Nanobody variants against a DUF317 domain-containing protein

A binder at this site has to cover nonpolar side chains while also satisfying the charged groups and backbone polar atoms among them, across a surface built from helix, strand and loop. The target is the DUF317 domain-containing protein of Nonomuraea glycinis, and the binder is a nanobody (VHH). All structures and binding effects described here are computed, and none is measured.

Target sequence: MHRRRWDAQARAEAAWLDGEYQDWTIMYGPYSRQFYALATWSAPKPVIVSAATVEELEEQLSWLGLAAA

Starting binder: QVQLQESGGGLVQAGGSLRLSCAASGSDFHILVADWDRQAPGKQRELVATIQVFGLTTYADSVKGRFTISRDNAKNTVYLQMNSLKPEDTAVYYCNARVLFRFGSVDDYWGQGTQVTVSS

Co-folded model of the target and the binder:
């Protein structure tokens, strides 16, 4: 089935997006099927954003004013 | 500056419900993430629930299905709805939050706590 291909595509999208945002660690959760952004500047209380698509995730990060330079 | 003020604690019978509130006051800020922690006498402080700015929530296993964290961004207030309370839930409950200010600065704030006592 295409479940493995979808996860592989989503992981690639997350890796690409991670390279675009210095202030965030971007990853894909295959069980939740969500993309996550963890603010690298916010430990030990991390700011975490999640969305079903990379487009939604980017909209949320843009609202926070922490988009890639 | 931001101040966090908890309210809604008190004495309740087992099986009952309480709603805690954490009102954040100050000028030109947004709550990025808020937590409810609790500490019972002689025990370590325990994370109970977390809510992120866009609504992602997490819960301690001991409270899943019974407690619900929520937020009202217009009031800068975070809530903890506690249902099916047990004597083991007896603790001081603390609100804490990471806050974003108008010019992009970020800081952390803590409330002083509210007592919840659940009698059998």
């Amino acid at each position: 089935m295409h479940r493995r291909r979808w996860d592989a595509q989503a992981r690639a999208e997350a890796a690409w997006l991670d390279g675009e945002y210095q202030d965030w660690t971007i990853m894909y959760g295959p069980y939740s099927r969500q993309f996550y952004a963890l603010a690298t500047w916010s430990a030990p209380k991390p700011v975490i954003v999640s969305a079903a698509t990379v487009e939604e995730l980017e909209e949320q990060l843009s609202w926070l004013g922490l988009a890639a330079a | 500056q931001v101040q966090l003020q908890e309210s809604g604690g008190g004495l309740v019978q087992a099986g009952g419900s309480l709603r805690l509130s954490c009102a954040a006051s100050g000028s030109d800020f947004h709550i990025l993430v808020a937590d409810w922690d609790r500490q019972a006498p002689g025990k370590q402080r325990e994370l109970v629930a977390t809510i992120q700015v866009f609504g992602l929530t997490t819960y301690a296993d001991s409270v899943k299905g019974r407690f619900t964290i929520s937020r009202d961004n217009a009031k800068n207030t975070v809530y903890l709805q506690m249902n099916s309370l047990k004597p083991e839930d007896t603790a001081v409950y603390y609100c804490n939050a990471r806050v974003l200010f108008r010019f992009g600065s970020v800081d952390d704030y803590w409330g002083q706590g509210t007592q919840v006592t659940v009698s059998s």

Residues are numbered sequentially along each chain, not by an antibody scheme. Each candidate makes one change to the parent sequence, meaning the best binder so far, and is compared with it.

L56→T renders the binder less potent in predicted binding. In CDR2, L56 rests against I48 on a target strand, whereas the threonine candidate has no reliably modelled placement. A shorter, more polar side chain probably covers the isoleucine less well.

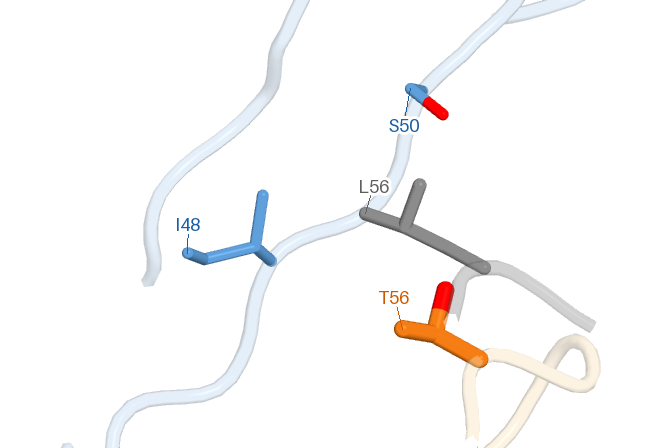
L56→T near target I48 and S50, with the old side chain gray, the new one orange and target residues blue. These views use one predicted model apiece and draw its polar contacts as dashes; some don't hold up in repeat predictions, and the text doesn't count them.

Carrying H30→F, the binder is predicted to be impaired relative to the parent sequence. H30, in CDR1, lies against the target's helical W63. Phenylalanine keeps an aromatic ring, yet the complex becomes uncertain, which suggests that aromaticity alone is not enough here.

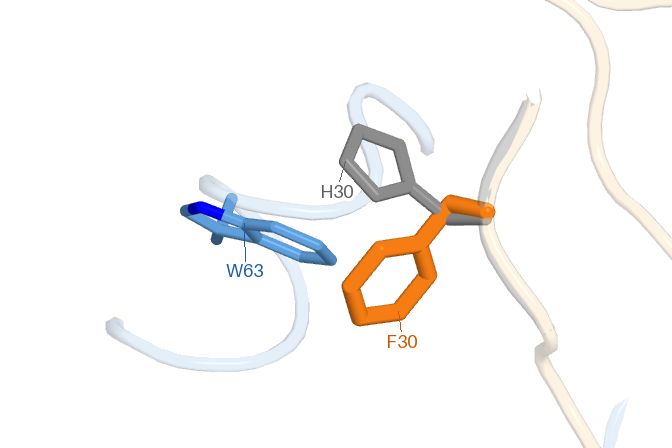
H30→F beside target W63, with the candidate overlaid on the parent's pose.

Taken on its own, F54→I appears to disfavor computed binding. The CDR2 phenylalanine bridges target V49 on the strand and Q60, W63 and L64 on the helix. Isoleucine yields no dependable pose; although hydrophobic, it may lack the reach and flat face to span both elements.

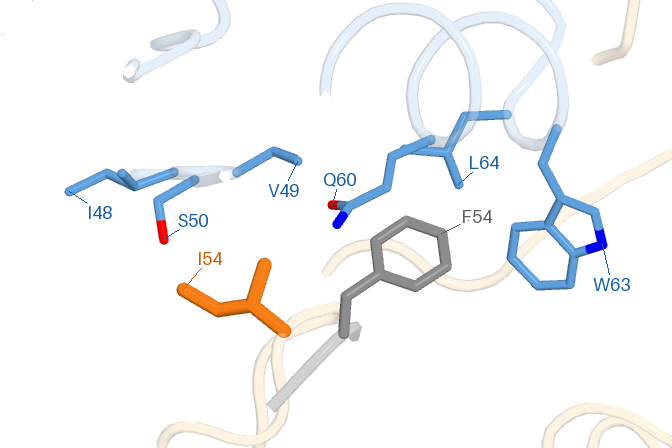
F54→I among target V49, Q60, W63 and L64.

For F54→S, the prediction is that binding deteriorates. Serine leaves only a small hydroxyl-bearing side chain where the ring meets strand and helix, and the binding mode is again unresolved. Both replacements point to a need for broad nonpolar coverage.

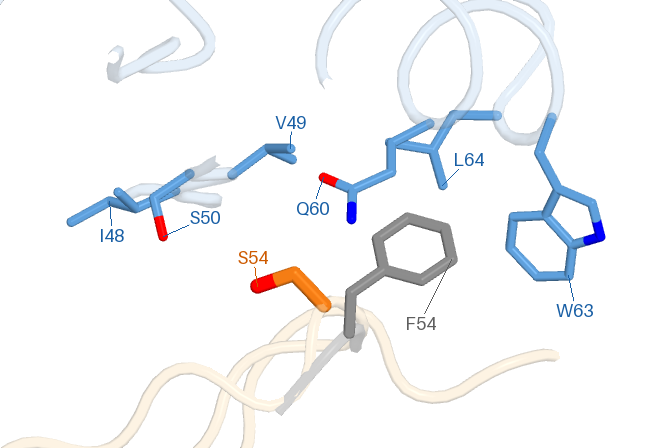
F54→S overlaid on the parent's pose, near target V49, Q60, W63 and L64.

D35→G is expected to make the binder less potent. Binder D35, at the end of CDR1, forms a salt bridge with K45 in a target loop. The glycine candidate cannot be placed with confidence, plausibly because the lysine loses its countercharge.

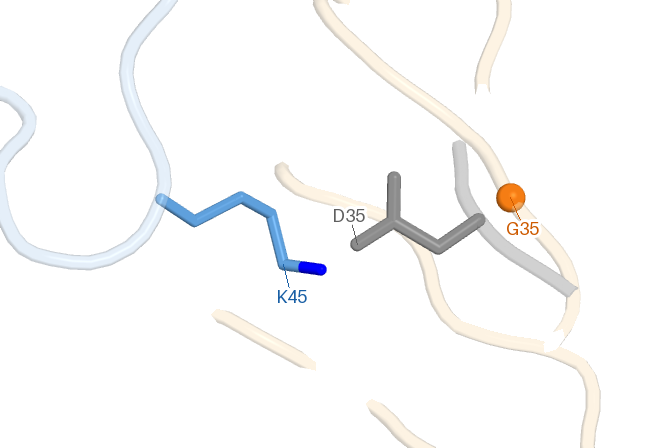
D35→G and target K45, shown in the parent's pose.

With V106→K, the binder is improved in modelled binding, and this candidate becomes the parent sequence. Both side chains at this CDR3 position contact target W41, and lysine's long methylene chain can lie along an indole ring. Elsewhere, binder L100 gains contact with target A67 and A68, and binder F103 gains a backbone hydrogen bond to A68, while binder R98 stops packing against target S42. The benefit may therefore come partly from how the whole loop settles.

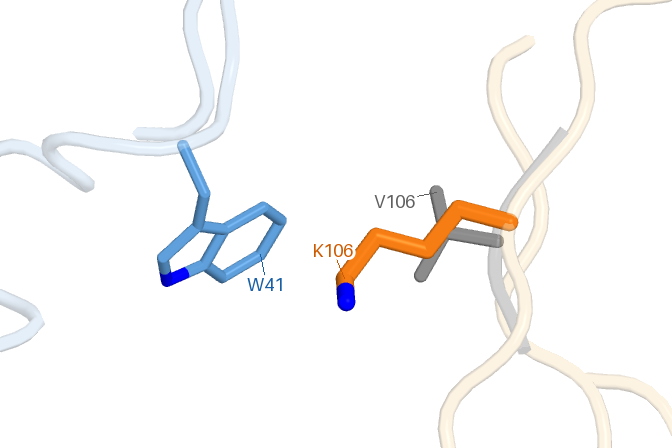
V106→K beside target W41.

By itself, V33→T appears to disfavor predicted binding strongly. V33 in CDR1 sits against target K45, and no trustworthy complex emerges with threonine. The two residues are nearly the same shape, so the likely cost is a hydroxyl where a methyl suits the lysine's hydrocarbon stem.

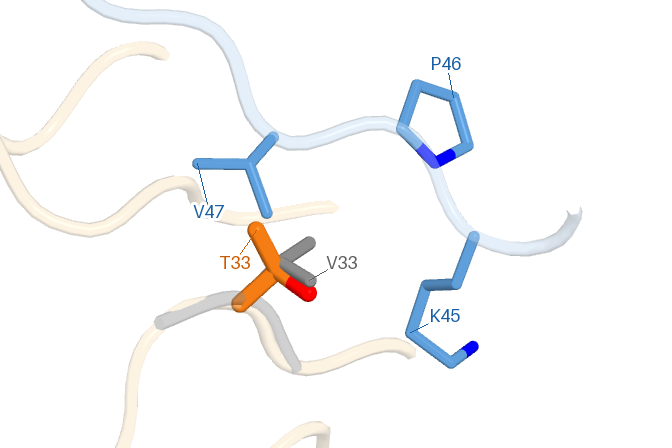
V33→T superposed on the parent's pose, with target K45, P46 and V47.

The takeaway for F103→G is that computed binding improves, and the change is carried forward. In CDR3, F103 touches target A69 and hydrogen-bonds to A68, backbone to backbone. Glycine gives up the packing but keeps the bond, and its flexibility may let the loop meet the target's C-terminal end with less strain.

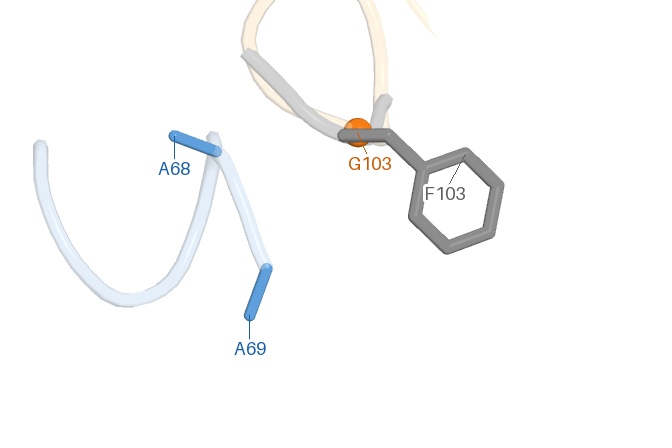
F103→G next to target A68 and A69.

L100→F renders the binder far less potent in the prediction. CDR3's L100 nestles against target A67 and A68 at the end of the helix. With phenylalanine the docking is uncertain, perhaps because a larger, rigid ring cannot fit so close to the helix.

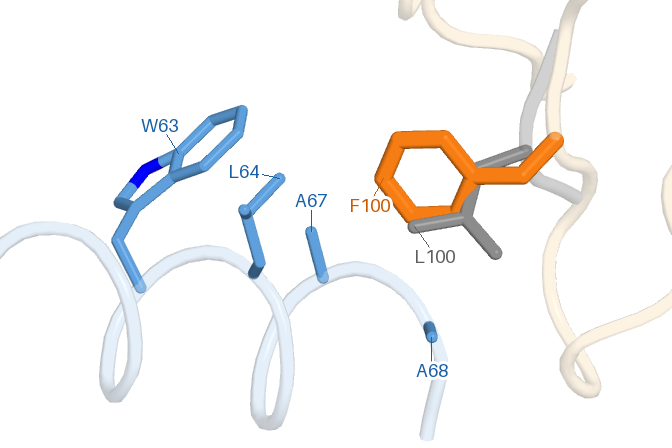
L100→F with target W63, L64, A67 and A68.

Carrying H30→I, the binder is greatly impaired in modelled binding. In this parent, H30 contacts target W63 and A67, while the isoleucine candidate has no well-defined pose. Simply adding hydrophobicity does not seem to help, though the contacts do not explain the size of the loss.

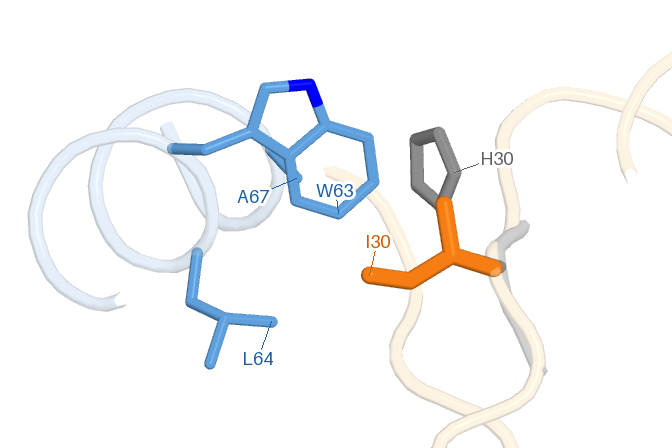
H30→I overlaid on the parent's pose, near target W63, L64 and A67.

On its own, D35→W appears to be very unfavorable for computed binding. It removes the carboxylate that pairs with target K45, and the complex is no longer reliably predicted. Lost charge is the common thread with glycine, and tryptophan may add crowding.

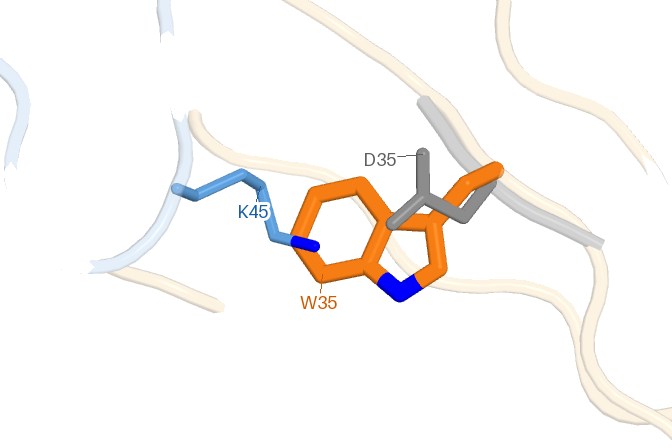
D35→W and target K45, superposed on the parent's pose.

For R98→Y, predicted binding improves greatly, making this candidate the parent sequence. The CDR3 arginine hydrogen-bonds to the backbone of target S42 and A43 and leans on K45. Tyrosine instead hydrogen-bonds to target W41 and packs against A43, P44, K45 and V47. Its ring probably fits this loop better, and it also removes a positive charge beside the lysine. Binder V33, D35 and D108 gain packing with target V47, K45 and P44 respectively, while binder L32 loses touch with target W41 and V47.

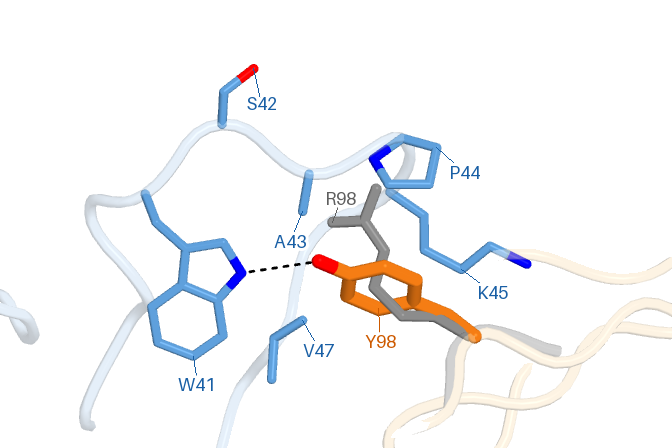
R98→Y among target W41, S42, A43, P44, K45 and V47.

G103→A is predicted to leave the binder less potent. In the current parent, G103 makes backbone hydrogen bonds to target A68 and A69, but alanine holds no lasting contact. Binder G104 also loses its bond to target A68, and binder L100 leaves A67 and A68. New contacts from binder H30 to target L64, and from binder L32 to target V47 and L64, apparently do not compensate. Even a methyl group seems to disturb this part of CDR3.

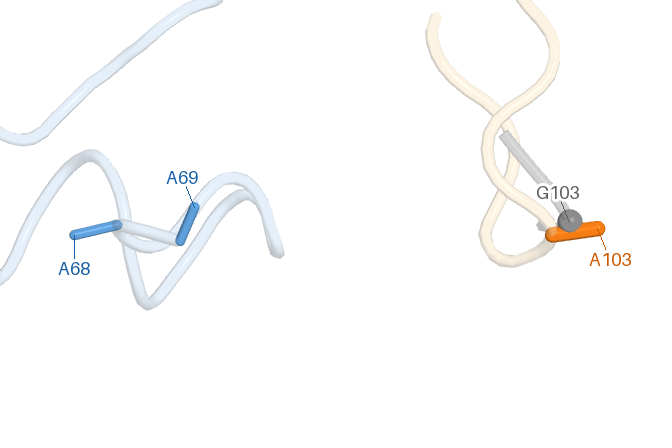
G103→A beside target A68 and A69.

With G103→V, the binder is severely impaired in computed binding. Valine only grazes target A68, and the backbone bonds from binder positions 103 and 104 disappear. Its branched side chain probably resists the conformation that glycine adopts.

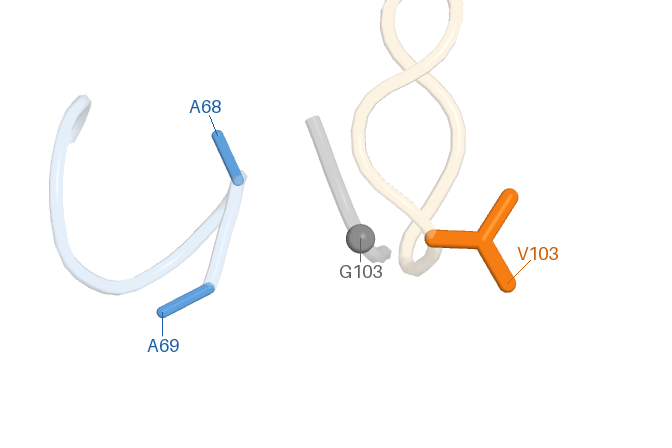
G103→V beside target A68 and A69.

Taken alone, H30→V appears binding-neutral in the model, so the parent sequence keeps histidine. Valine preserves the contact with target W63, although binder L100 loses target A67 and binder G103 loses its bond to target A69. Its smaller size might explain why it fares better than phenylalanine or isoleucine, but those changes are made in different parents, so the comparison is loose.

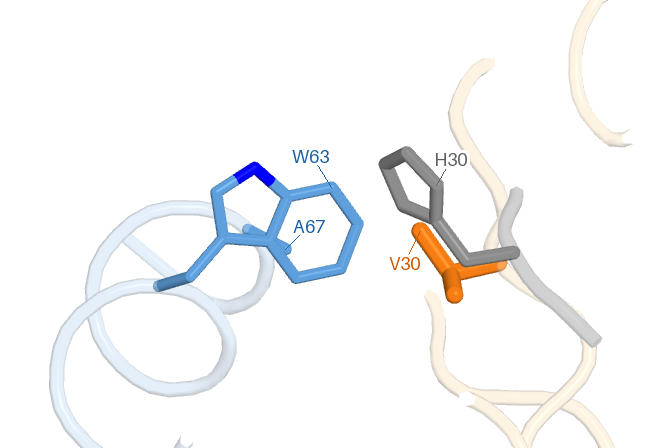
H30→V near target W63 and A67.

The upshot of G104→I is that expected binding deteriorates. Isoleucine keeps this CDR3 position's backbone bond to target A68 and adds packing on the same residue, but binder G103 loses its bond to target A69. The added contact may come at the expense of loop geometry.

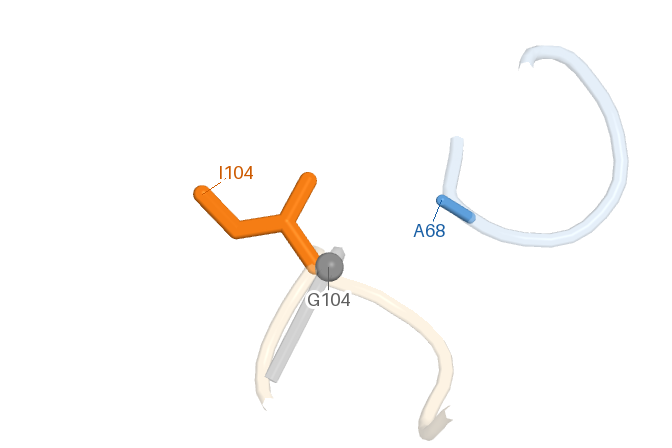
G104→I against target A68.

G103→N makes the binder less potent by prediction. Glycine's backbone bonds to target A68 and A69 give way to a faint contact with A68, and binder L100 parts from target A67. Since polar and nonpolar side chains alike rank below glycine here, backbone freedom or lack of room is the likely explanation.

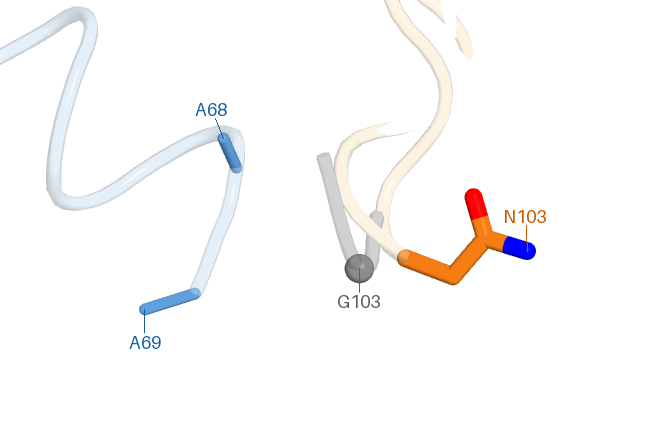
G103→N beside target A68 and A69.

The best design of the series carries R98→Y/F103→G/V106→K. Its predicted binding is far better than that of the starting binder, and its interface is modelled with confidence.

Final binder: QVQLQESGGGLVQAGGSLRLSCAASGSDFHILVADWDRQAPGKQRELVATIQVFGLTTYADSVKGRFTISRDNAKNTVYLQMNSLKPEDTAVYYCNAYVLFRGGSKDDYWGQGTQVTVSS

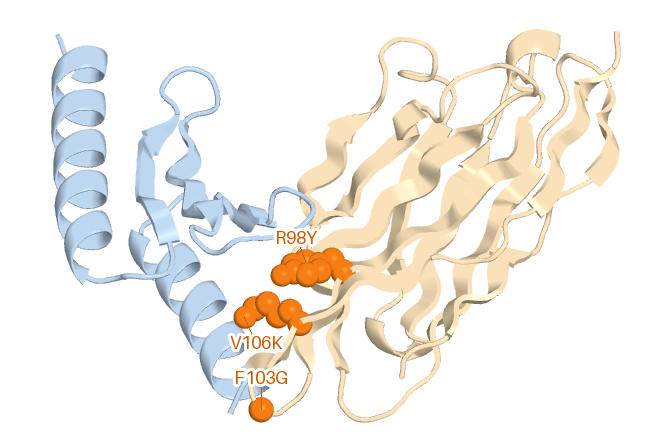
The whole final complex, with the target pale blue, the binder pale orange and the side chains that differ from the start as orange spheres.

Around the target loop from W41 to P46, the predictions favor a binder with tyrosine at 98, lysine over valine at 106, nonpolar valine at 33 and aspartate at 35. Target K45 is the focus, with packing along its side chain, salt bridges from binder D35 and D108, and a hydrogen bond from binder N96. Across the target's strand and helix, they favor a broad aromatic ring at binder position 54 and leucine at 56. Binder Q52 bonds to the strand's edge and binder V53 meets target L64, though neither is varied, and histidine or valine serves at binder position 30.

At the target's C-terminal end, the predictions favor binder leucine at 100 and glycines at 103 and 104, which pair backbone with backbone. The binder changes to avoid are added side chains at those glycines, a bulky ring at 100, phenylalanine or isoleucine at 30, threonine at 33 or 56, a smaller residue at 54 and loss of the negative charge at 35.